# Substitutions in a minibinder against MoaD

The target was the molybdenum cofactor biosynthesis protein MoaD from Desulfurella.

Target sequence: MIIRFYSTLREKVGKSVEINKDQVDIKSLIELLGIKDYIVDNNNLVIGTMILVNGKNILHINGLGTIVKNNDSVDFFPPAAGG

Starting minibinder, 63 residues: SRAQRIIESLRGDRAFQEVAKERGRKVVRQMVENMAMLFGYQNDPEVKRIVLDEAFRMHDAAH

Computed backbone of the complex, before any changes:
Amino acid sequence: MIIRFYSTLREKVGKSVEINKDQVDIKSLIELLGIKDYIVDNNNLVIGTMILVNGKNILHINGLGTIVKNNDSVDFFPPAAGG
Amino acid sequence: SRAQRIIESLRGDRAFQEVAKERGRKVVRQMVENMAMLFGYQNDPEVKRIVLDEAFRMHDAAH
């Protein structure tokens, strides 16, 4: 699976990473990637976080329980920095 | 106008600039939908249409 990061996440973990895994849910993926502290608060996504699986927002799939398969693309958008 | 303020916020958004250069219109649409929830215009189809049209224009110009 190809994982892409945007905005301030790029400074923490880079632009992208490739993971070879048959499947994983988004919650477990966040922990595996080491990004939990940036986008999760008390088991919920921080308001303003957007996560896409194959260009579709996980809020319209199964939230943090959304299954990602090895051929999927995931995009992580952190909450907007103050502007 | 409300739509213009939202468009100006999008124009200055680092994540949008990255998406405009690196991704396609499908991702742009999702960013605009996410902004609609955050800025409270998810139930205003005219504002959503105006913002989406301008976001697509900005994206296409970056390619």

All structures and effects on binding described here are a computational model's plausible estimates, and none was measured.

## The charged face of helix 2 and the start of helix 3

The first mutant, R14Q, was predicted to bind more weakly than the starting design. Arg14, in the binder's second helix, had formed a salt bridge with target Glu11, and it lay against target Ser7 while hydrogen bonding to that residue's backbone. Glutamine still touched Ser7 but made neither polar interaction, and binder Arg23 also lost its packing against target Tyr6. A shorter, neutral side chain was probably a poor replacement for a long, positive one beside a glutamate. Arg14 was retained.

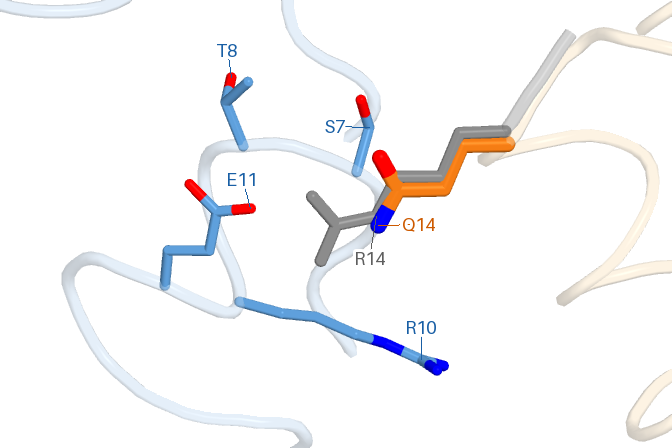
R14Q, with the old side chain in gray, the new one in orange, and target Ser7, Thr8, Arg10 and Glu11 in blue. Each close-up shows one of several predicted models, with close polar atoms joined by dashes; the discussion ignores those that don't recur across predictions.

With E18K, R23G, K26Y and N34Y together, predicted affinity decreased sharply, and the mutant was set aside. It could not be placed reliably on the target, so only the old contacts offered clues. Binder Glu18, in helix 2, had paired with target Arg10 and hydrogen bonded to the backbone of target Ser7. Arg23, in the following loop, had made a salt bridge with target Asp75 and a hydrogen bond with target Tyr6. In helix 3, Lys26 had met target Asn54 and Gly55, while Asn34 rested on target Met50.

Lysine at 18 would set a positive charge against Arg10, and glycine at 23 would remove the side chain altogether. Either could have been damaging, but the loss could not be assigned to any one substitution.

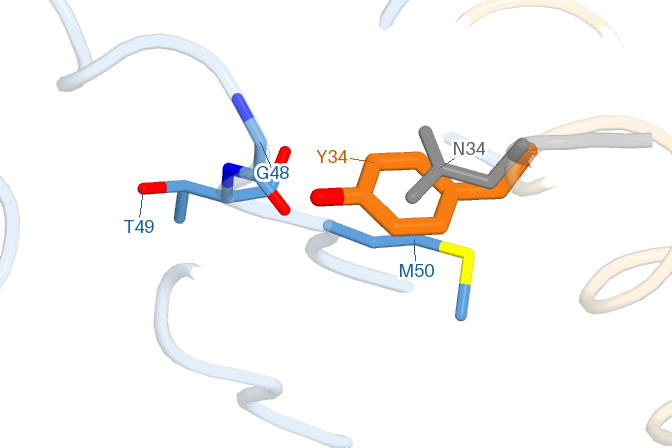
N34Y, with the mutant laid onto the earlier design's pose beside target Gly48, Thr49 and Met50.

K26L left predicted affinity essentially unchanged. Binder Lys26 had hydrogen bonded to the backbone of target Asn54 and leaned on Gly55 in the same loop. Leucine kept the Gly55 contact, although its hydrocarbon side chain could not supply the hydrogen bond. That bond apparently contributed little, as is common when water can serve as an alternative partner. The starting sequence remained the best design so far.

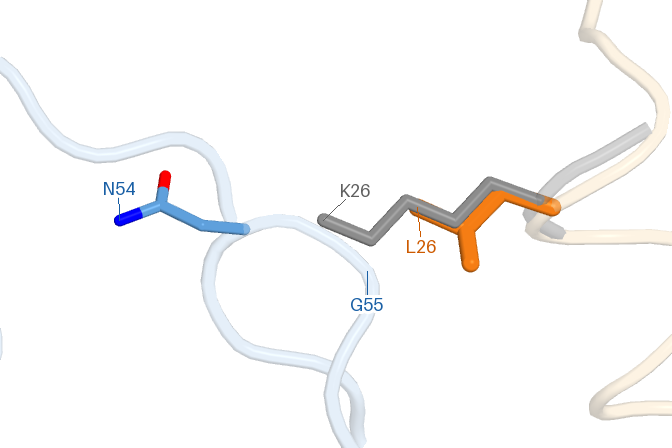
K26L next to target Asn54 and Gly55.

The combination of R14N, E22R, K26M and L38M was computed to be strongly unfavorable and was not kept. No dependable bound structure emerged. Beforehand, binder Glu22 in helix 2 had formed a salt bridge with target Arg10, and Leu38 in helix 3 had sat against target Gly48. E22R would turn an attraction into a repulsion, while R14N would remove the charge that paired with target Glu11. These seemed likelier causes than the methionines at 26 and 38, although the effects were not separated.

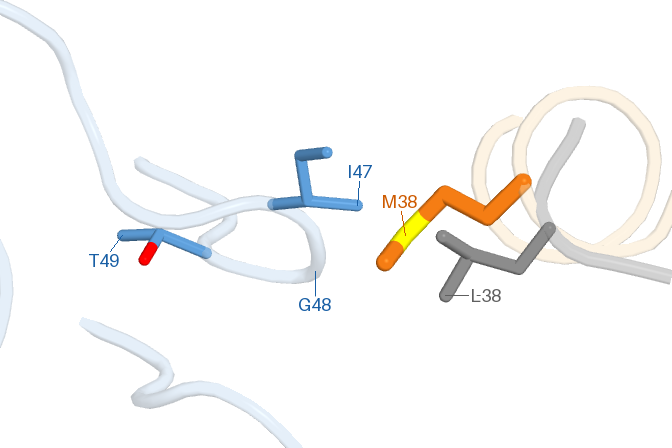
L38M, with the mutant superimposed on the earlier design's pose near target Ile47, Gly48 and Thr49.

## The middle of helix 3

The M37Q mutant was predicted to bind far more weakly. Binder Met37 had only grazed target Leu59, yet with glutamine the position of the whole binder became uncertain. A polar amide is a less natural neighbor for leucine than methionine is, but so faint a contact did not explain so large an effect. Methionine stayed.

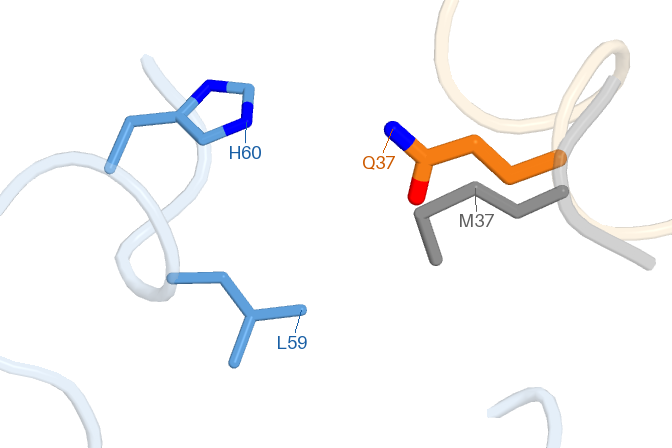
M37Q beside target Leu59 and His60.

Q30H produced a large decrease in predicted affinity and was discarded. Binder Gln30 had packed against Leu52 on a target strand. Histidine instead lay against target Gly55 and hydrogen bonded to its backbone. Meanwhile, binder Lys26 lost its hydrogen bond to target Asn54, and binder Arg23 lost its packing on target Tyr6. The rigid ring may have been unable to follow the surface as the flexible glutamine had, so that its new hydrogen bond came at the expense of the surrounding fit.

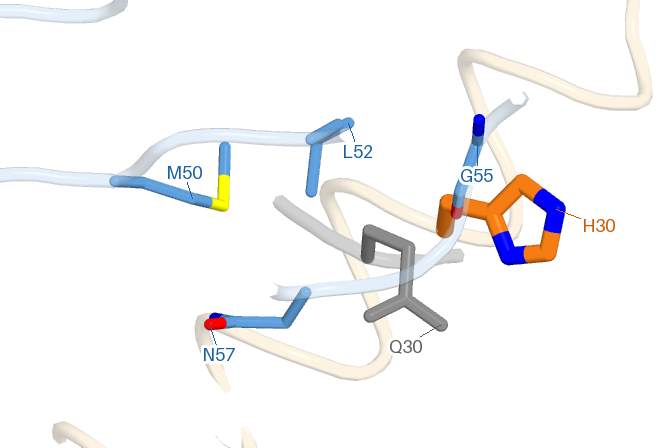
Q30H among target Met50, Leu52, Gly55 and Asn57.

With M35R, predicted affinity increased. Binder Met35 had made no consistent contact with the target, and arginine merely brushed target Ala80. The clearer changes lay elsewhere along helix 3: Gln30 gained packing against target Met50, Asn34 hydrogen bonded to the backbone of target Gly48, and Met37 settled onto target Leu59. Binder Arg14, however, lost its hydrogen bond to target Ser7. The benefit may therefore have been indirect, arising from a better seating of the helix. This mutant became the best design so far.

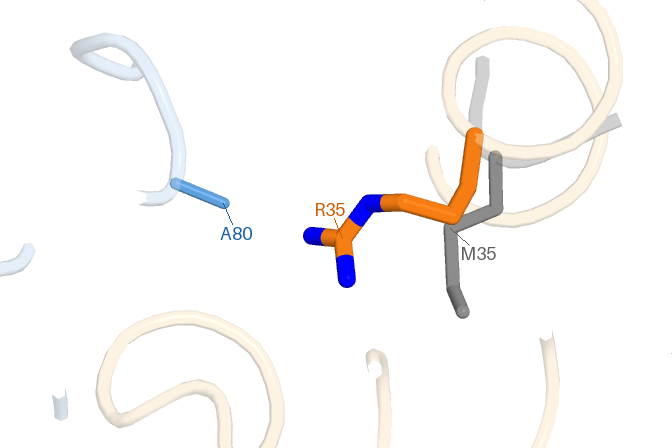
M35R near target Ala80.

## Helix 2 and the turn into helix 3

Introduced into the design carrying Arg35, R14P was computed to be unfavorable. Proline gave up the salt bridge with target Glu11 and kept only a glancing contact with target Ser7, while binder Met37 lost its packing against target Leu59. Proline also restricts the backbone and lacks an amide hydrogen. Since glutamine had been unfavorable here too, however, the simplest inference was that both mutants missed the positive charge. The substitution was dropped.

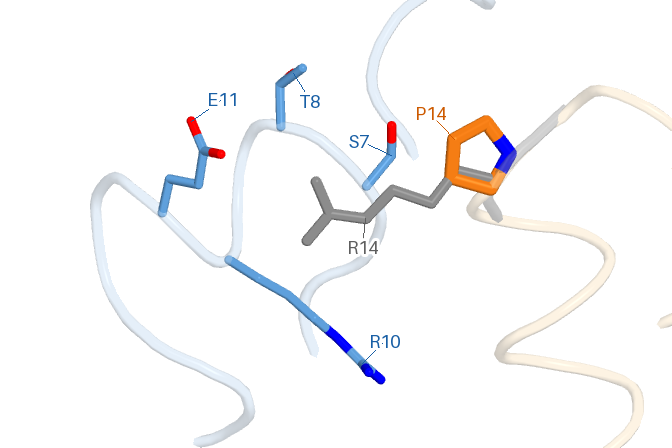
R14P facing target Ser7, Thr8, Arg10 and Glu11.

The K26E mutant was predicted to bind more tightly. Glutamate lost the lysine's interactions with target Asn54 and Gly55 and made no lasting ones of its own, and binder Val27 ceased to pack against target Leu52. The contacts thus did not explain the gain. A negative charge near the amino end of a helix can stabilize it, which might account for glutamate helping where leucine had made no difference, but this remained conjecture. K26E was carried forward with M35R.

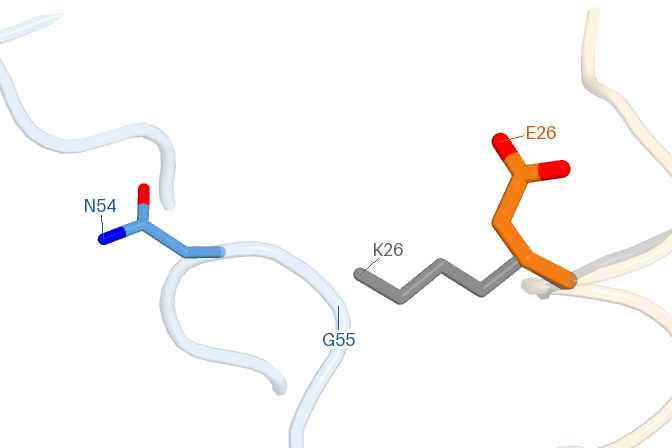
K26E alongside target Asn54 and Gly55.

Predicted affinity fell steeply when E18D, E22D, V27S and R35T were combined, and none was adopted. The mutant had no well-defined position on the target. The aspartates preserved the negative charges at binder positions 18 and 22, but each was a methylene group shorter than glutamate and may have reached target Arg10 poorly. Serine replaced the nonpolar Val27 that had rested on target Phe77, and threonine removed the previously favorable Arg35. Any of these could have contributed, so a need for glutamate's full length was only a possibility.

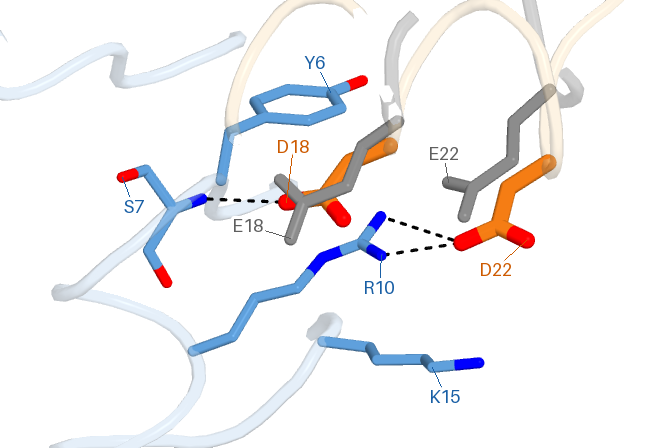
E18D and E22D with target Tyr6, Ser7, Arg10 and Lys15.

V19I decreased predicted affinity. Binder Val19, in helix 2, had lain against the aromatic rings of target Tyr6 and Phe77. Isoleucine touched the same residues, and binder Arg14 even regained its hydrogen bond to the backbone of target Ser7, so no lost contact accounted for the result. Perhaps there was too little room to accommodate the extra carbon comfortably. The best design so far kept its valine.

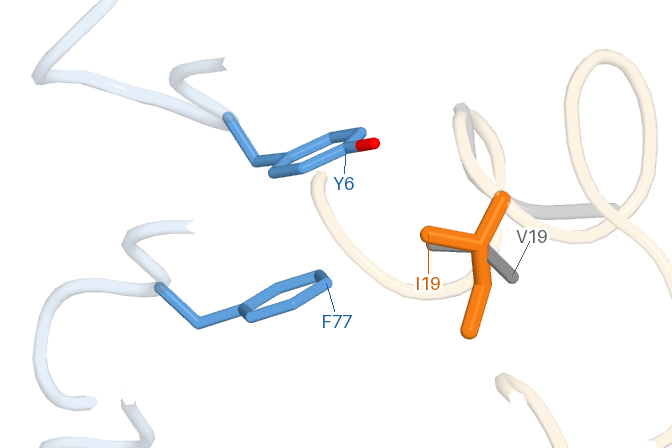
V19I against target Tyr6 and Phe77.

A mutant bearing E18M, R23L, V27T and R35K was predicted to bind much more weakly and was rejected. Its bound arrangement could not be modelled with confidence. Methionine and leucine could not reproduce the salt bridges from binder Glu18 to target Arg10 and from binder Arg23 to target Asp75, nor the hydrogen bond from Arg23 to target Tyr6. Threonine placed a hydroxyl where valine had met target Phe77, while lysine preserved the charge at 35.

Arg23 had also lain close to the similarly charged target Arg4, but any relief from removing that repulsion was outweighed in this combination. Loss of the charge pairs was a plausible cause, though not an isolated one.

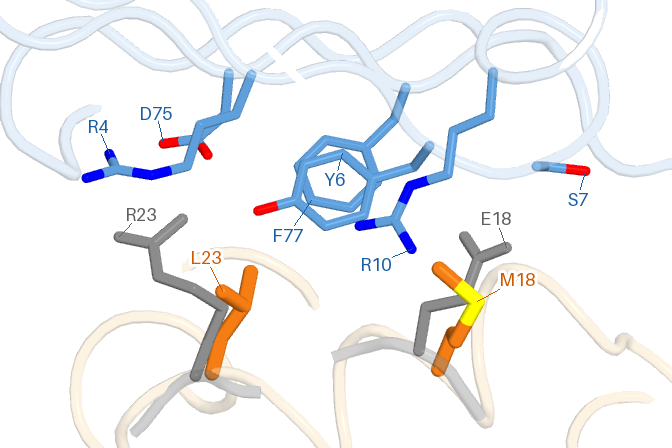
E18M and R23L, laid onto the earlier design's pose, with target Arg4, Tyr6, Ser7, Arg10, Asp75 and Phe77.

R14P was then made in the design containing Glu26, and it was again computed to be unfavorable. As before, proline scarcely reached target Ser7 and could not pair with target Glu11. This time no contacts disappeared elsewhere, which strengthened the inference that the penalty arose at binder position 14 itself. Arginine remained in place.

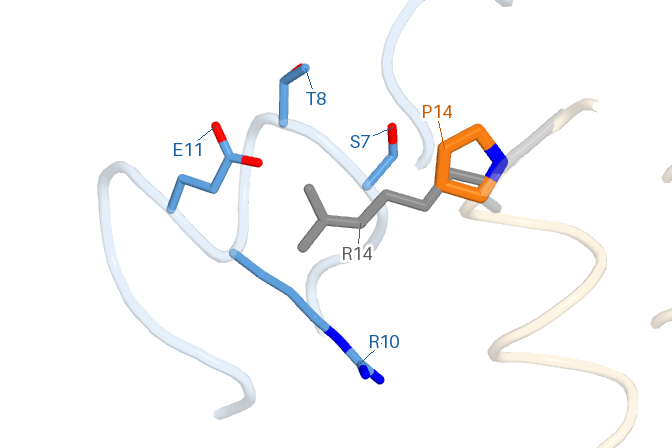
R14P beside target Ser7, Thr8, Arg10 and Glu11.

Together, G12S, D13E, E22K and R35I greatly decreased predicted affinity and were not carried forward. No trustworthy complex was obtained. Binder Gly12, at the end of helix 1, had made no persistent target contact, while Asp13 in the adjoining loop and Arg35 had only skimmed target Ala80. Glu22, by contrast, had held a salt bridge with target Arg10. As in the mutant containing E22R, charge reversal was the obvious suspect, although the loss of Arg35 or of glycine's backbone freedom could also have mattered.

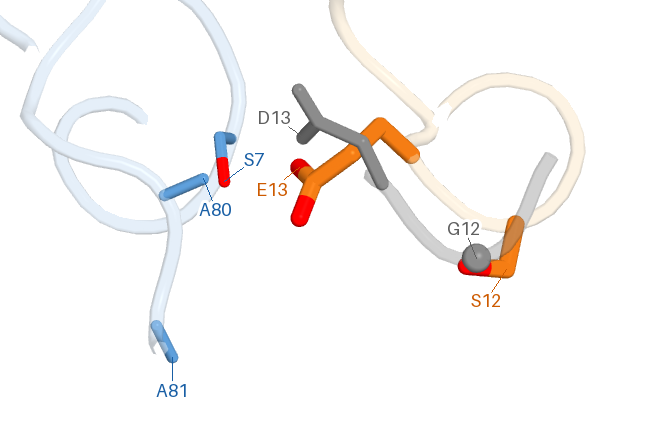
D13E and G12S near target Ser7, Ala80 and Ala81.

The single substitution E22Q was computed to be highly unfavorable. Glutamine has nearly the size and shape of glutamate but no charge, so it could not maintain the salt bridge with target Arg10, and the binder no longer had a reliable placement. This comparison pointed to the negative charge as the important property. It also suggested that the changes at position 22 could have sufficed to undermine the earlier mutants containing E22R and E22K. Glu22 was kept.

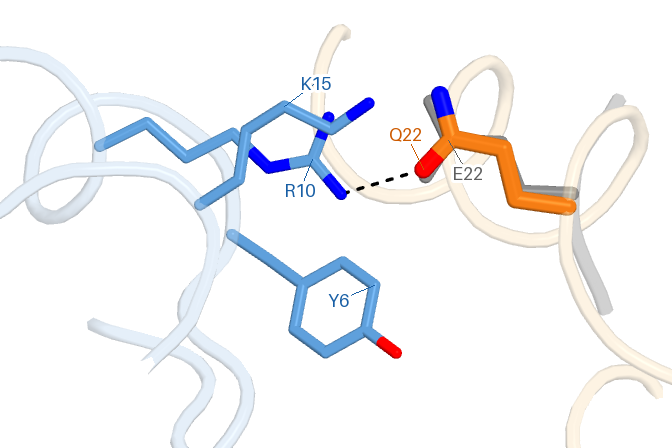
E22Q with target Tyr6, Arg10 and Lys15.

## The nonpolar surface around target Phe77, Met50 and Leu59

A mutant bearing V19A, N34F, K48V and H63N was predicted to bind more tightly. Binder Asn34 had touched target Met50 and hydrogen bonded to the backbone of target Gly48. Phenylalanine gave up that bond but spread across target Gly48, Thr49, Met50 and Leu59, a largely nonpolar patch suited to an aromatic ring. Binder Ala19 kept its contact with target Phe77 while losing that with Tyr6. Nearby, binder Arg23 regained packing against Tyr6, and binder Val27 returned to target Leu52. Binder positions 48, in helix 4, and 63, at the chain's end, had no stable target contact before or after.

The broader packing of Phe34 was an attractive explanation, and the smaller Ala19 may have let its neighbors approach more closely, consistent with the result for the larger isoleucine. Neither was tested alone, so the gain belonged to the group. All four substitutions entered the best design so far.

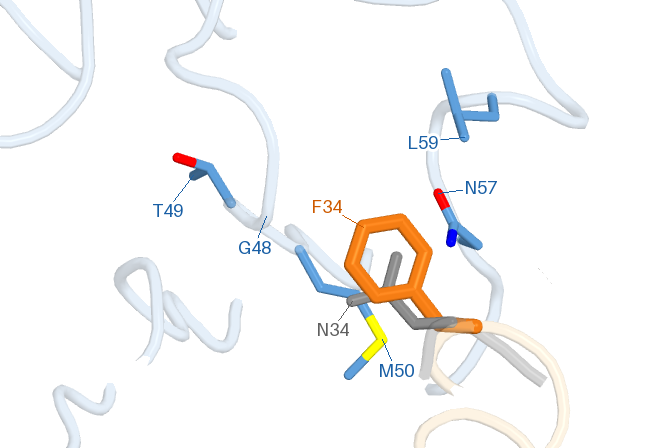
N34F among target Gly48, Thr49, Met50, Asn57 and Leu59.

M37S made no appreciable difference to predicted affinity. Serine lost the methionine's packing against target Leu59, and binder Phe34 lost its Leu59 contact as well. Contact with that leucine thus appeared dispensable in this design. The result also cautioned against attributing the large effect of M37Q simply to polarity, since serine is polar too. The two substitutions were made in different backgrounds, and the contacts did not explain their different outcomes. Met37 was retained.

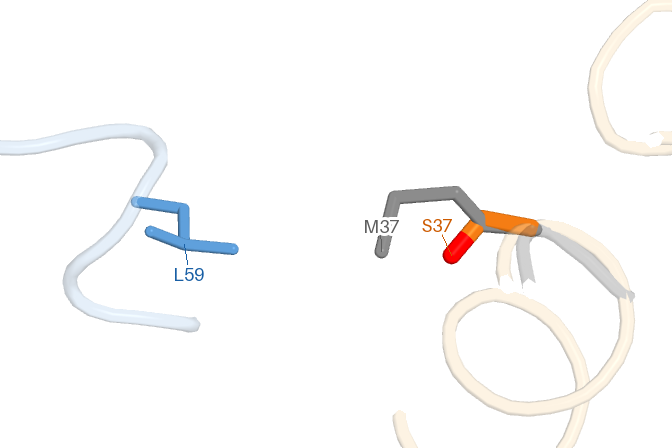
M37S next to target Leu59.

## The interface as a whole

The best design overall carried V19A, K26E, N34F, M35R, K48V and H63N. It was predicted to bind far more tightly than the starting design, and its interface was modelled with confidence.

Final sequence: SRAQRIIESLRGDRAFQEAAKERGREVVRQMVEFRAMLFGYQNDPEVVRIVLDEAFRMHDAAN

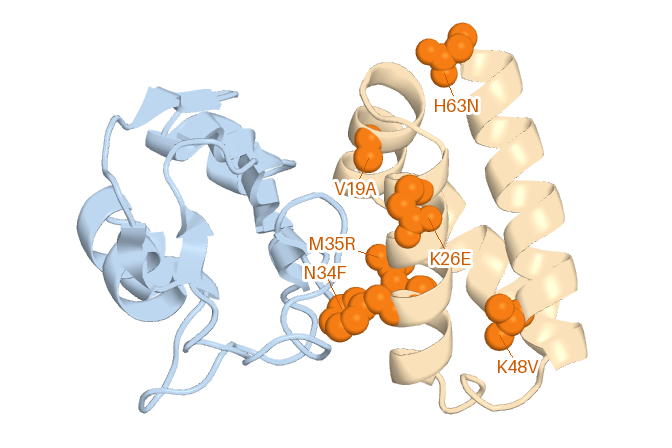
The whole final complex, with the target in pale blue, the binder in pale orange, and side chains that differ from the start as orange spheres.

The predictions favored a binder that complemented the target's charges. The clearest case was a negative side chain at binder position 22, where glutamate paired with target Arg10, followed by arginine at 14, opposite target Glu11. Binder Glu18 also paired with Arg10, and binder Arg23 engaged target Asp75 and Tyr6. Both looked worth preserving, although they were changed only in combinations.

Beside these charges, the favored design offered closely fitting, mostly nonpolar side chains: a small Ala19 on target Phe77, Val27 and Met31 over the strand surface formed by target Met50, Leu52 and Phe77, a flexible Gln30 on Leu52, and an aromatic Phe34 with Leu38 at the target's Gly48 loop. Binder Glu26 and Arg35 each increased predicted affinity despite little or no direct contact.

The predictions argued against neutralizing or reversing the binder's paired charges, and against isoleucine at 19, histidine at 30 and glutamine at 37. Individual hydrogen bonds to the target's backbone appeared less important, since every favorable step gave one up while leaving the salt bridges intact.